# Mutating a minibinder against a Psychrobacter outer membrane efflux protein

The target was an outer membrane efflux protein from Psychrobacter.

Target sequence: MASSNAQIRQADLSEIEVSDNLLLLVEKNWHDVNNAQSRYQALQSNVDLAAEVLRLRRLGLQEGVNTTVDVVQAQTQSLKARTEQAQAANDYVQSLAALMQSCGTPLAFNAYLNAADIQLPTLYTE

Starting binder: SPLRFLSLEGLAEFLIRAAEGLPPPQADAVRKVISRFASSPNPSEEEVREFIQAMRALAEAERRR

Predicted starting complex, target first:
């Protein structure tokens, strides 16, 4: 079982020397990527909740049961939740960039990021 | 979904397509290494080494084209 992996590495991958420091860096970046991805996903419920609270506070303002202060507080919490999730997304991209840079494939990674940006509509006007 | 394109699975799919430019035995080896690495929650030291070697093989192929 394990011999097939060793044969594949020996026969088909170049014999590139990998230092212990590089192994540790790649392993650290891999864990940072997974942690940021997990945090991004875990924060989605907070973003959804804060958005729903904001929606309800706006309706209550129209109905005379909430104040403008209530709406501003809900807006602030919604922004905080979105900012935390954006920070997790930034950590993910930075950790991916560090991972790819240490492995020497920056062109392939840049192409991947460009494809991801095309799939993520820009909301900069909002 | 925006996260789908930022996921390790999305990256793995993209890199696997990049490997199509390699000779078939090398392309097969690179694809298997990328797939295993992307699906491993705690890659071993050997899996990390194999991933680094696969990425450098892709980068060298790009430089020689």
């Amino acid at each position: 079982m394990a011999s097939s992996n060793a044969q594949i590495r020996q026969a088909d991958l170049s014999e590139i020397e990998v230092s212990d420091n590089l192994l540790l860096l790649v392993e650290k970046n891999w864990h940072d990527v997974n942690n940021a991805q997990s945090r991004y996903q875990a924060l989605q419920s907070n973003v959804d909740l804060a958005a729903e609270v904001l929606r309800l506070r706006r309706l209550g303002l129209q109905e005379g049961v909430n104040t403008t202060v209530d709406v501003v507080q809900a807006q602030t919490q919604s922004l905080k939740a979105r900012t935390e999730q954006a920070q997790a997304a930034n950590d993910y991209v930075q950790s991916l960039a560090a991972l790819m840079q240490s492995c020497g494939t920056p062109l392939a990674f840049n192409a991947y990021l460009n494809a991801a940006d095309i799939q993520l509509p820009t909301l900069y006007t909002e | 979904s925006p996260l789908r394109f930022l996921s390790l699975e999305g990256l793995a799919e993209f890199l696997i397509r990049a490997a199509e430019g390699l000779p078939p035995p090398q392309a097969d080896a690179v694809r298997k290494v990328i797939s295993r690495f992307a699906s491993s929650p705690n890659p071993s030291e050997e899996e990390v080494r194999e991933f680094i070697q696969a990425m450098r093989a892709l980068a060298e192929a790009e430089r020689r084209r």

All structures and binding effects described here were predicted by computation rather than measured.

## Pro43→Phe

When introduced into the starting binder, Pro43→Phe impaired predicted binding. Pro43, in a binder loop, had rested against target Trp30, whereas the variant could not be placed reliably on the target. The compact, rigid proline may have shaped this loop in a way phenylalanine could not. The starting binder remained the template, the best design so far and the basis for the next variant.

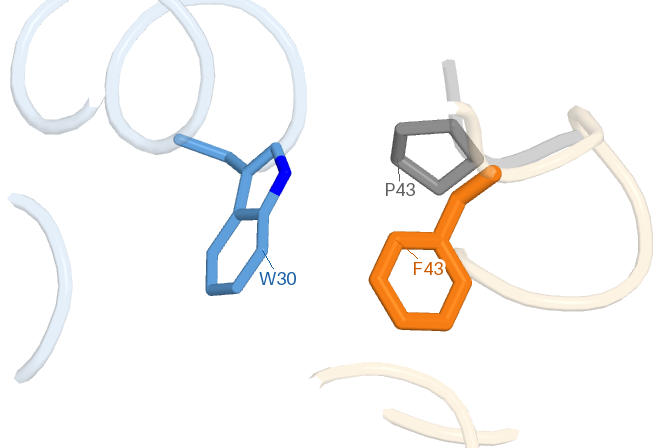
Pro43→Phe beside target Trp30, with the old side chain gray, the new one orange and the target residue blue. Dashes in these pictures mark polar contacts in a single prediction; a bond that most other predictions lack is treated as absent in the text.

## Glu45→Arg

Glu45→Arg seemed to enhance modelled affinity. On binder helix 3, Glu45 had touched target Leu23 while holding its negative charge near target Asp20. Arginine kept the leucine contact and formed a salt bridge with target Glu27, probably turning repulsion into attraction at this acidic patch. This variant became the template.

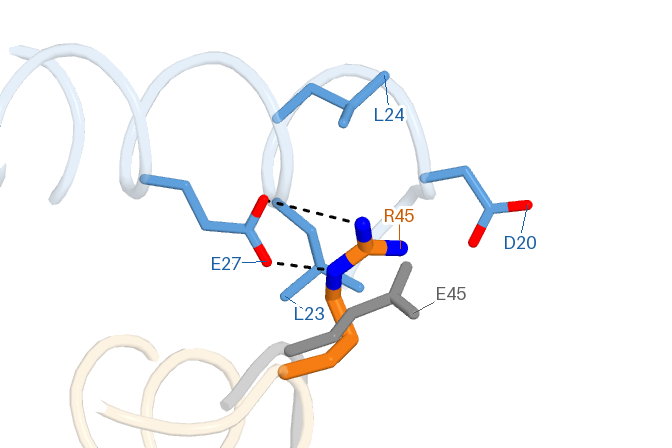
Glu45→Arg with target Asp20, Leu23, Leu24 and Glu27.

## Ala59→Arg

Consider Ala59→Arg: relative to the template, predicted affinity was raised. Alanine, on helix 3, had only grazed target loop residues Gly104 and Thr105, while arginine lay against Gly104, so its longer reach may have helped. Elsewhere, binder Phe14 gained contact with target Ala115 and binder Glu62 with target Pro106, although binder Leu3 left target Tyr40. The mutation was carried forward.

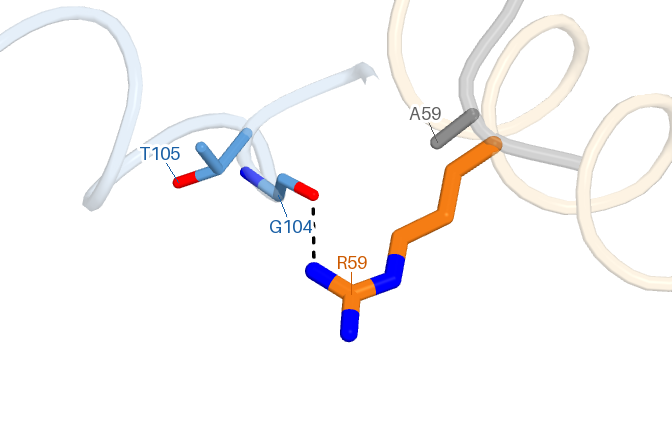
Ala59→Arg with target Gly104 and Thr105.

## Arg4→Pro

Introducing Arg4→Pro severely impaired computed binding. Neither residue made a lasting target contact from this loop position, but the binder shifted. Its Leu3, Leu8 and Ser40 gained contacts with target Ala89, Gln37 and Trp30, respectively, and its Phe14 lost target Ala115. These exchanges did not clearly explain so large a drop. The template was kept.

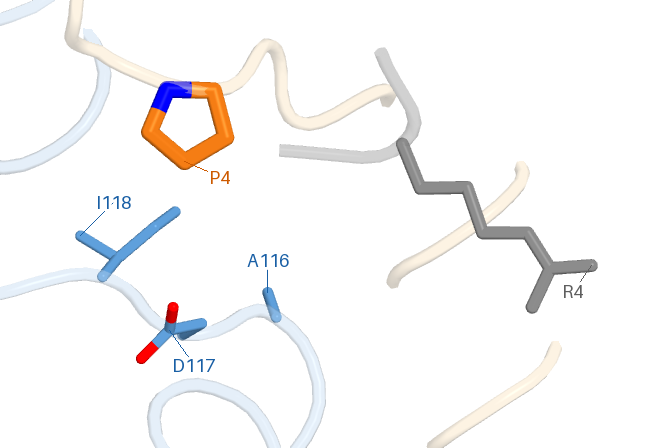
Arg4→Pro, with the old binder laid onto the new pose, near target Ala116, Asp117 and Ile118.

## Gln26→Asn/Leu58→Val/Arg59→Val

Gln26→Asn/Leu58→Val/Arg59→Val appeared to diminish predicted affinity greatly. Gln26, on helix 2, had contacted target Asp12, while on helix 3, Leu58 had brushed target Pro106 and Arg59 had met target Gly104. With all three shortened, no dependable binding arrangement emerged. Lost reach was a possible cause, but no single mutation could be blamed, and the variant was dropped.

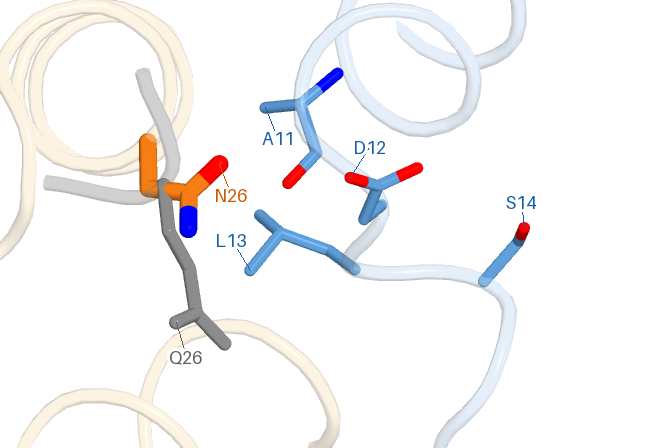
Gln26→Asn with target Ala11, Asp12, Leu13 and Ser14.

## Pro25→Glu

With Pro25→Glu, expected affinity was neither raised nor lowered appreciably. This helix 2 position had no persistent target contact with either side chain, which probably explained its tolerance. The template kept proline.

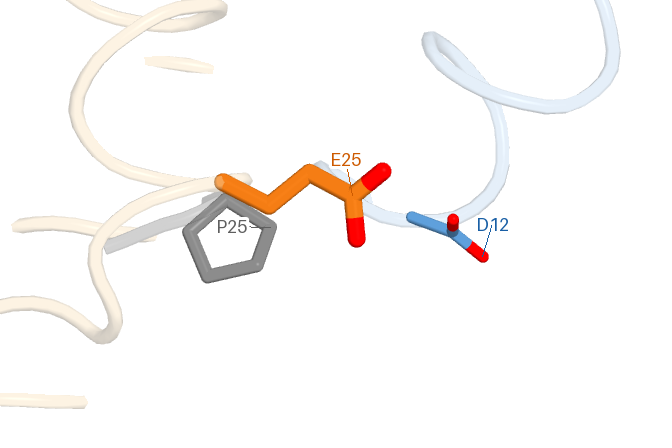
Pro25→Glu with target Asp12.

## Leu6→Phe/Leu11→Ile/Leu15→Phe

When introduced together, Leu6→Phe/Leu11→Ile/Leu15→Phe impaired modelled binding. Binder loop residue Leu6 had contacted target Tyr40 and Tyr92 and made a backbone hydrogen bond to target Tyr112. Phenylalanine kept Tyr92 and reached target Ala89, Leu120 and Leu123, but lost Tyr40 and the hydrogen bond.

On helix 1, Ile11 retained target Leu96 and Tyr112 but gave up Met100 and Phe109. Binder Phe15 picked those up while still touching target Pro106. The aromatic rings may have rearranged the hydrophobic packing without improving its fit, though the individual effects could not be separated. The template was unchanged.

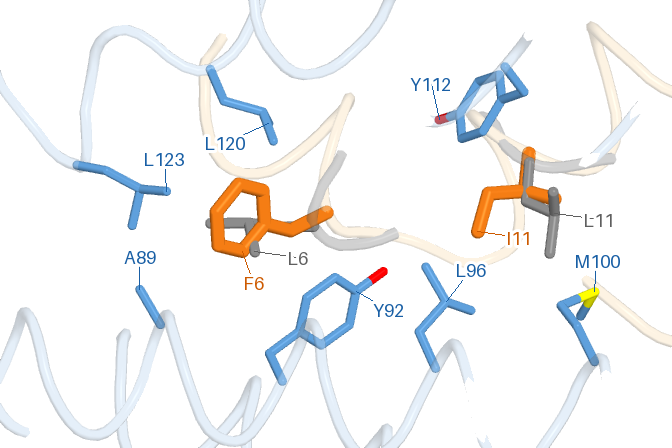
Leu6→Phe/Leu11→Ile with target Ala89, Tyr92, Leu96, Met100, Tyr112, Leu120 and Leu123.

## Arg4→Pro/Leu6→Pro/Ala38→Leu

Arg4→Pro/Leu6→Pro/Ala38→Leu seemed to enhance computed affinity. The binder shifted, and previously unengaged positions joined the interface: Pro4 met target Tyr40, and Leu38, on helix 2, met target Trp30. Binder Pro6 lay against target Tyr112 and Leu113, its backbone now hydrogen-bonding to target Tyr92 instead of Tyr112. The backbone of binder Leu11 bonded to Tyr112, while binder Phe14 lost target Ala111 and Ala115.

Arg4→Pro alone had been strongly unfavorable, so its partners either changed its effect or outweighed it. A stiffer loop and more nonpolar cover for Trp30 were both plausible contributors. All three mutations entered the template.

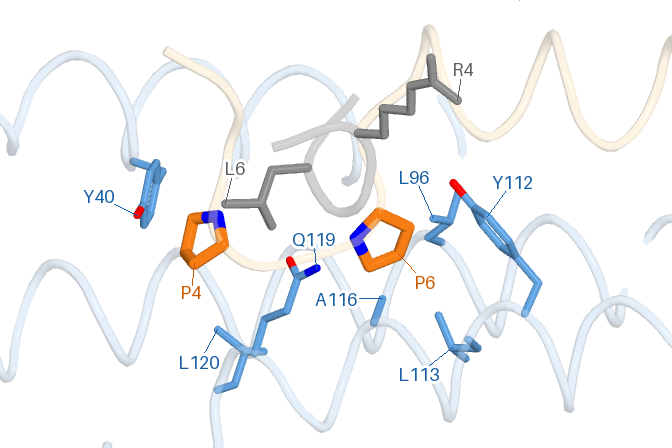
Arg4→Pro/Leu6→Pro, with the old binder laid onto the new pose, near target Tyr40, Leu96, Tyr112 and Leu113.

## Pro25→Gly/Leu38→Phe/Arg59→Lys

Consider Pro25→Gly/Leu38→Phe/Arg59→Lys: predicted affinity stayed about level with the template's. Binder position 25 remained out of contact, Phe38 met target Trp30 as leucine had, and Lys59 stayed against target Gly104, adding a hydrogen bond to its backbone. The latter two mutations preserved hydrophobicity and positive charge, respectively, perhaps explaining the similar result. None was adopted.

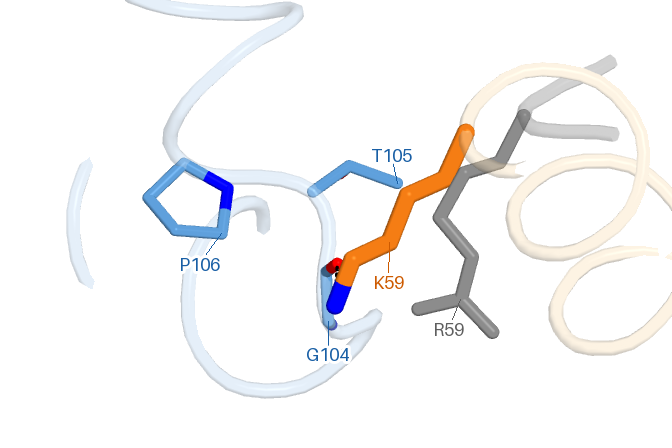
Arg59→Lys with target Gly104, Thr105 and Pro106.

## Glu50→Leu

Placed in the template, Glu50→Leu had essentially no effect on modelled binding. Glutamate, on helix 3, had no regular partner on the target, whereas leucine reached target Leu13. That added hydrophobic contact apparently contributed too little to matter, and Glu50 stayed.

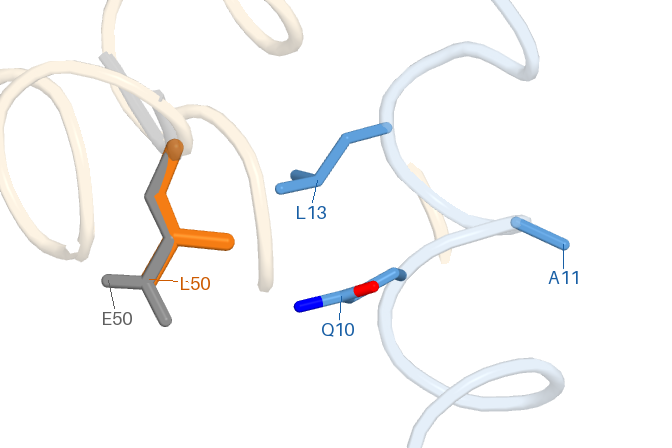
Glu50→Leu with target Gln10, Ala11 and Leu13.

## Ser7→Pro/Val48→Ile/Gln53→Leu

Ser7→Pro/Val48→Ile/Gln53→Leu appeared to enhance predicted affinity. Binder loop residue Ser7 had only skimmed target Tyr92 and Tyr112, but proline made a backbone hydrogen bond to Tyr112. On helix 3, Ile48 kept valine's contacts with target Leu23 and Val26 and extended to Glu27. Binder Leu53 settled against target Val18, which glutamine had scarcely reached.

Binder Phe14 also regained target Ala111 and Ala115, and binder Pro6 traded target Leu113 for Tyr92, while contacts with target Tyr40 and Gln37 were lost from binder Pro4 and Leu8. Fuller nonpolar packing and a more constrained loop could each have helped. The whole set was carried forward.

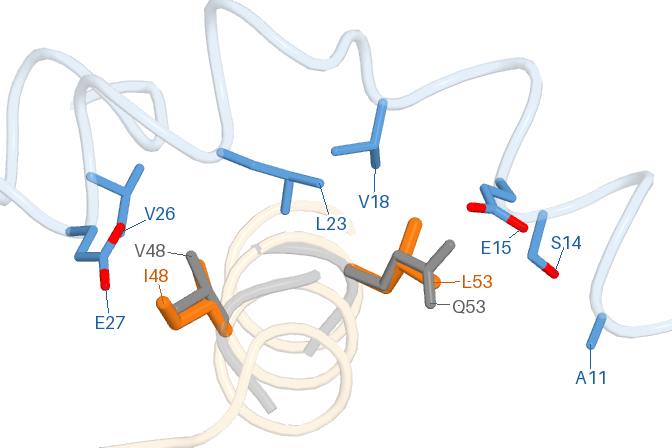
Val48→Ile/Gln53→Leu with target residues including Val18, Leu23, Val26 and Glu27.

## Phe37→Ala/Arg56→Lys/Arg59→Ser

With Phe37→Ala/Arg56→Lys/Arg59→Ser, computed affinity fell far below the template's. Ala37, on helix 2, still touched target Trp30, but without an aromatic ring. On helix 3, Lys56 met target Ile16 in place of arginine's faint contacts with Glu17, Val18 and Leu22. Binder Ser59 hydrogen-bonded to the backbone of target Gly104, which arginine had only brushed in this template.

Backbone hydrogen bonds from binder Pro7 to target Tyr112 and from binder Ser40 to target Trp30 disappeared. Reduced cover for Trp30 was a plausible cause, but the arginine replacements could also have mattered. The variant was discarded.

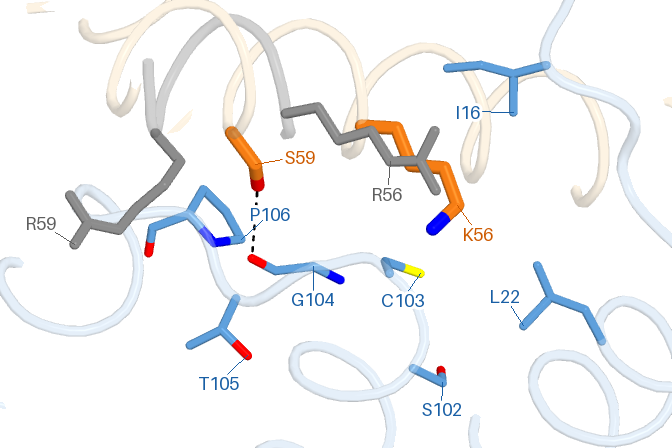
Arg56→Lys/Arg59→Ser with target Ile16, Leu22 and Ser102 through Pro106.

## Arg17→Glu

Arg17→Glu seemed to leave expected affinity intact. Neither side chain engaged the target from this helix 1 position, probably why the charge reversal was tolerated, although binder Pro6 lost its packing against target Tyr92. The template retained arginine.

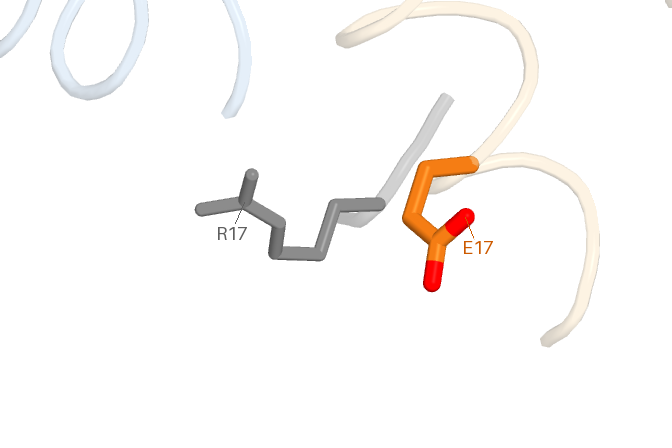
Arg17→Glu, with no target residue close enough to be drawn.

## Leu3→Gly/Ser35→Ala/Leu58→Ile

Introducing Leu3→Gly/Ser35→Ala/Leu58→Ile had no clear effect on predicted binding. Glycine removed a marginal contact between the binder loop and target Tyr40, position 35 on helix 2 stayed unengaged, and binder Ile58 grazed target Pro106 as leucine had. These positions appeared peripheral, and the mutations were not kept.

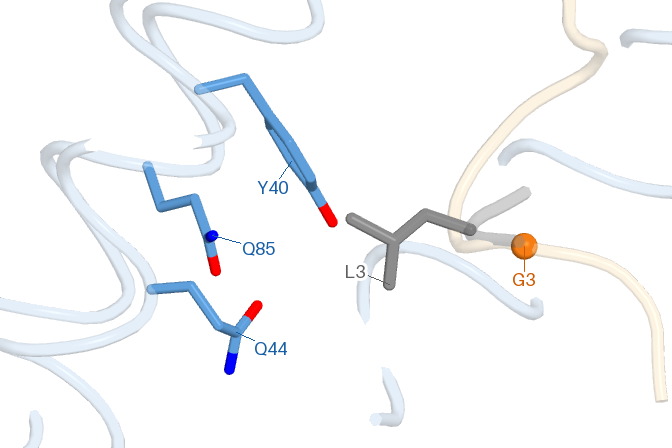
Leu3→Gly with target Tyr40, Gln44 and Gln85.

## Pro6→Glu

Pro6→Glu seemed to diminish modelled affinity. Proline had nestled among target Tyr92, Val93, Tyr112 and Ile118, with a backbone hydrogen bond to Tyr92, and glutamate held none of these contacts. Neighboring residues found some new partners, but binder Phe14 lost target Ala111 and Ala115, and binder Leu15 lost target Pro106. A flexible, charged side chain probably suited this largely nonpolar site poorly. Proline stayed.

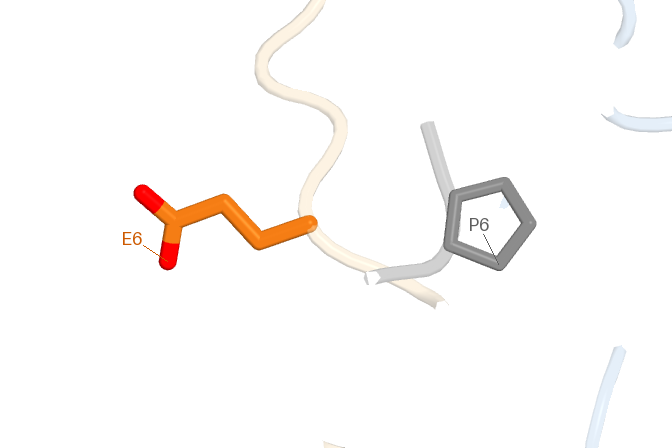
Pro6→Glu, with the old binder laid onto the new pose and no target residue near enough to be drawn.

## Arg63→Glu

Consider Arg63→Glu: predicted affinity was neither noticeably raised nor lowered. This helix 3 position had no stable target contact with either charge, and a new contact between binder Pro6 and target Ala116 brought no evident benefit. The template was retained.

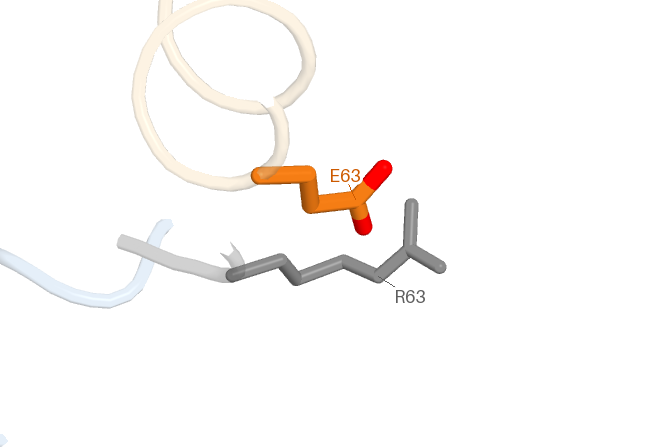
Arg63→Glu, with no target residue within drawing distance.

## The resulting binder

The best design was the template established by Ser7→Pro/Val48→Ile/Gln53→Leu, which also carried Glu45→Arg, Ala59→Arg and Arg4→Pro/Leu6→Pro/Ala38→Leu. It was predicted to bind far better than the starting binder, with a confidently modelled interface.

Final binder: SPLPFPPLEGLAEFLIRAAEGLPPPQADAVRKVISRFLSSPNPSREEIREFILAMRALREAERRR

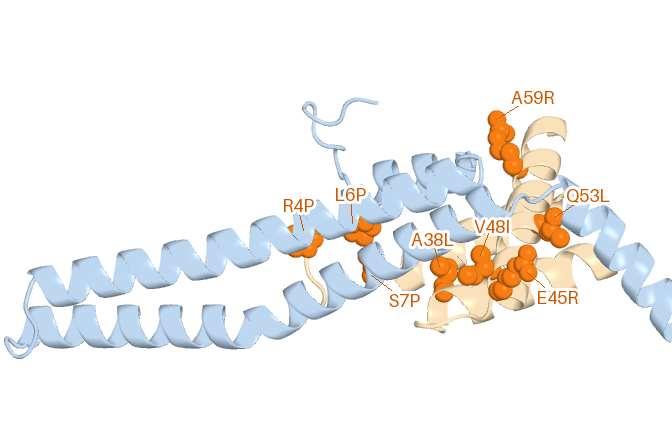
The whole final complex, with the target pale blue, the binder pale orange and side chains that differ from the start as orange spheres.

## What this target wants from a binder

The predictions favored a proline-rich binder loop against target Tyr92 and Tyr112, with Pro6 and Pro7 making backbone hydrogen bonds and Phe5 reaching target Tyr40. Hydrophobic Leu8, Leu11, Phe14 and Leu15 continued the interface along helix 1. Target Trp30 was surrounded by nonpolar binder residues, including Phe37, Pro43 and Leu38, where phenylalanine also appeared acceptable.

On helix 3, the favored design set aliphatic Ile48, Ile52 and Leu53 against the patch formed by target Val18, Leu22, Leu23 and Val26. Binder Phe51, Met55 and Glu62, never mutated, engaged the target between Met100 and Ala108. The clearest individual gains came from arginine at position 59, beside target Gly104, and at position 45, which paired with target Glu27 at first and Asp20 in the final model.

The predictions argued against glutamate at binder positions 6 and 45, phenylalanine at 43, and Arg4→Pro on its own. They also disfavored the combinations that put phenylalanine at 6 and 15 or shortened Arg59 along with other residues, such as Phe37. Mutations at peripheral positions such as 17, 25, 35 and 63 offered no predicted gain.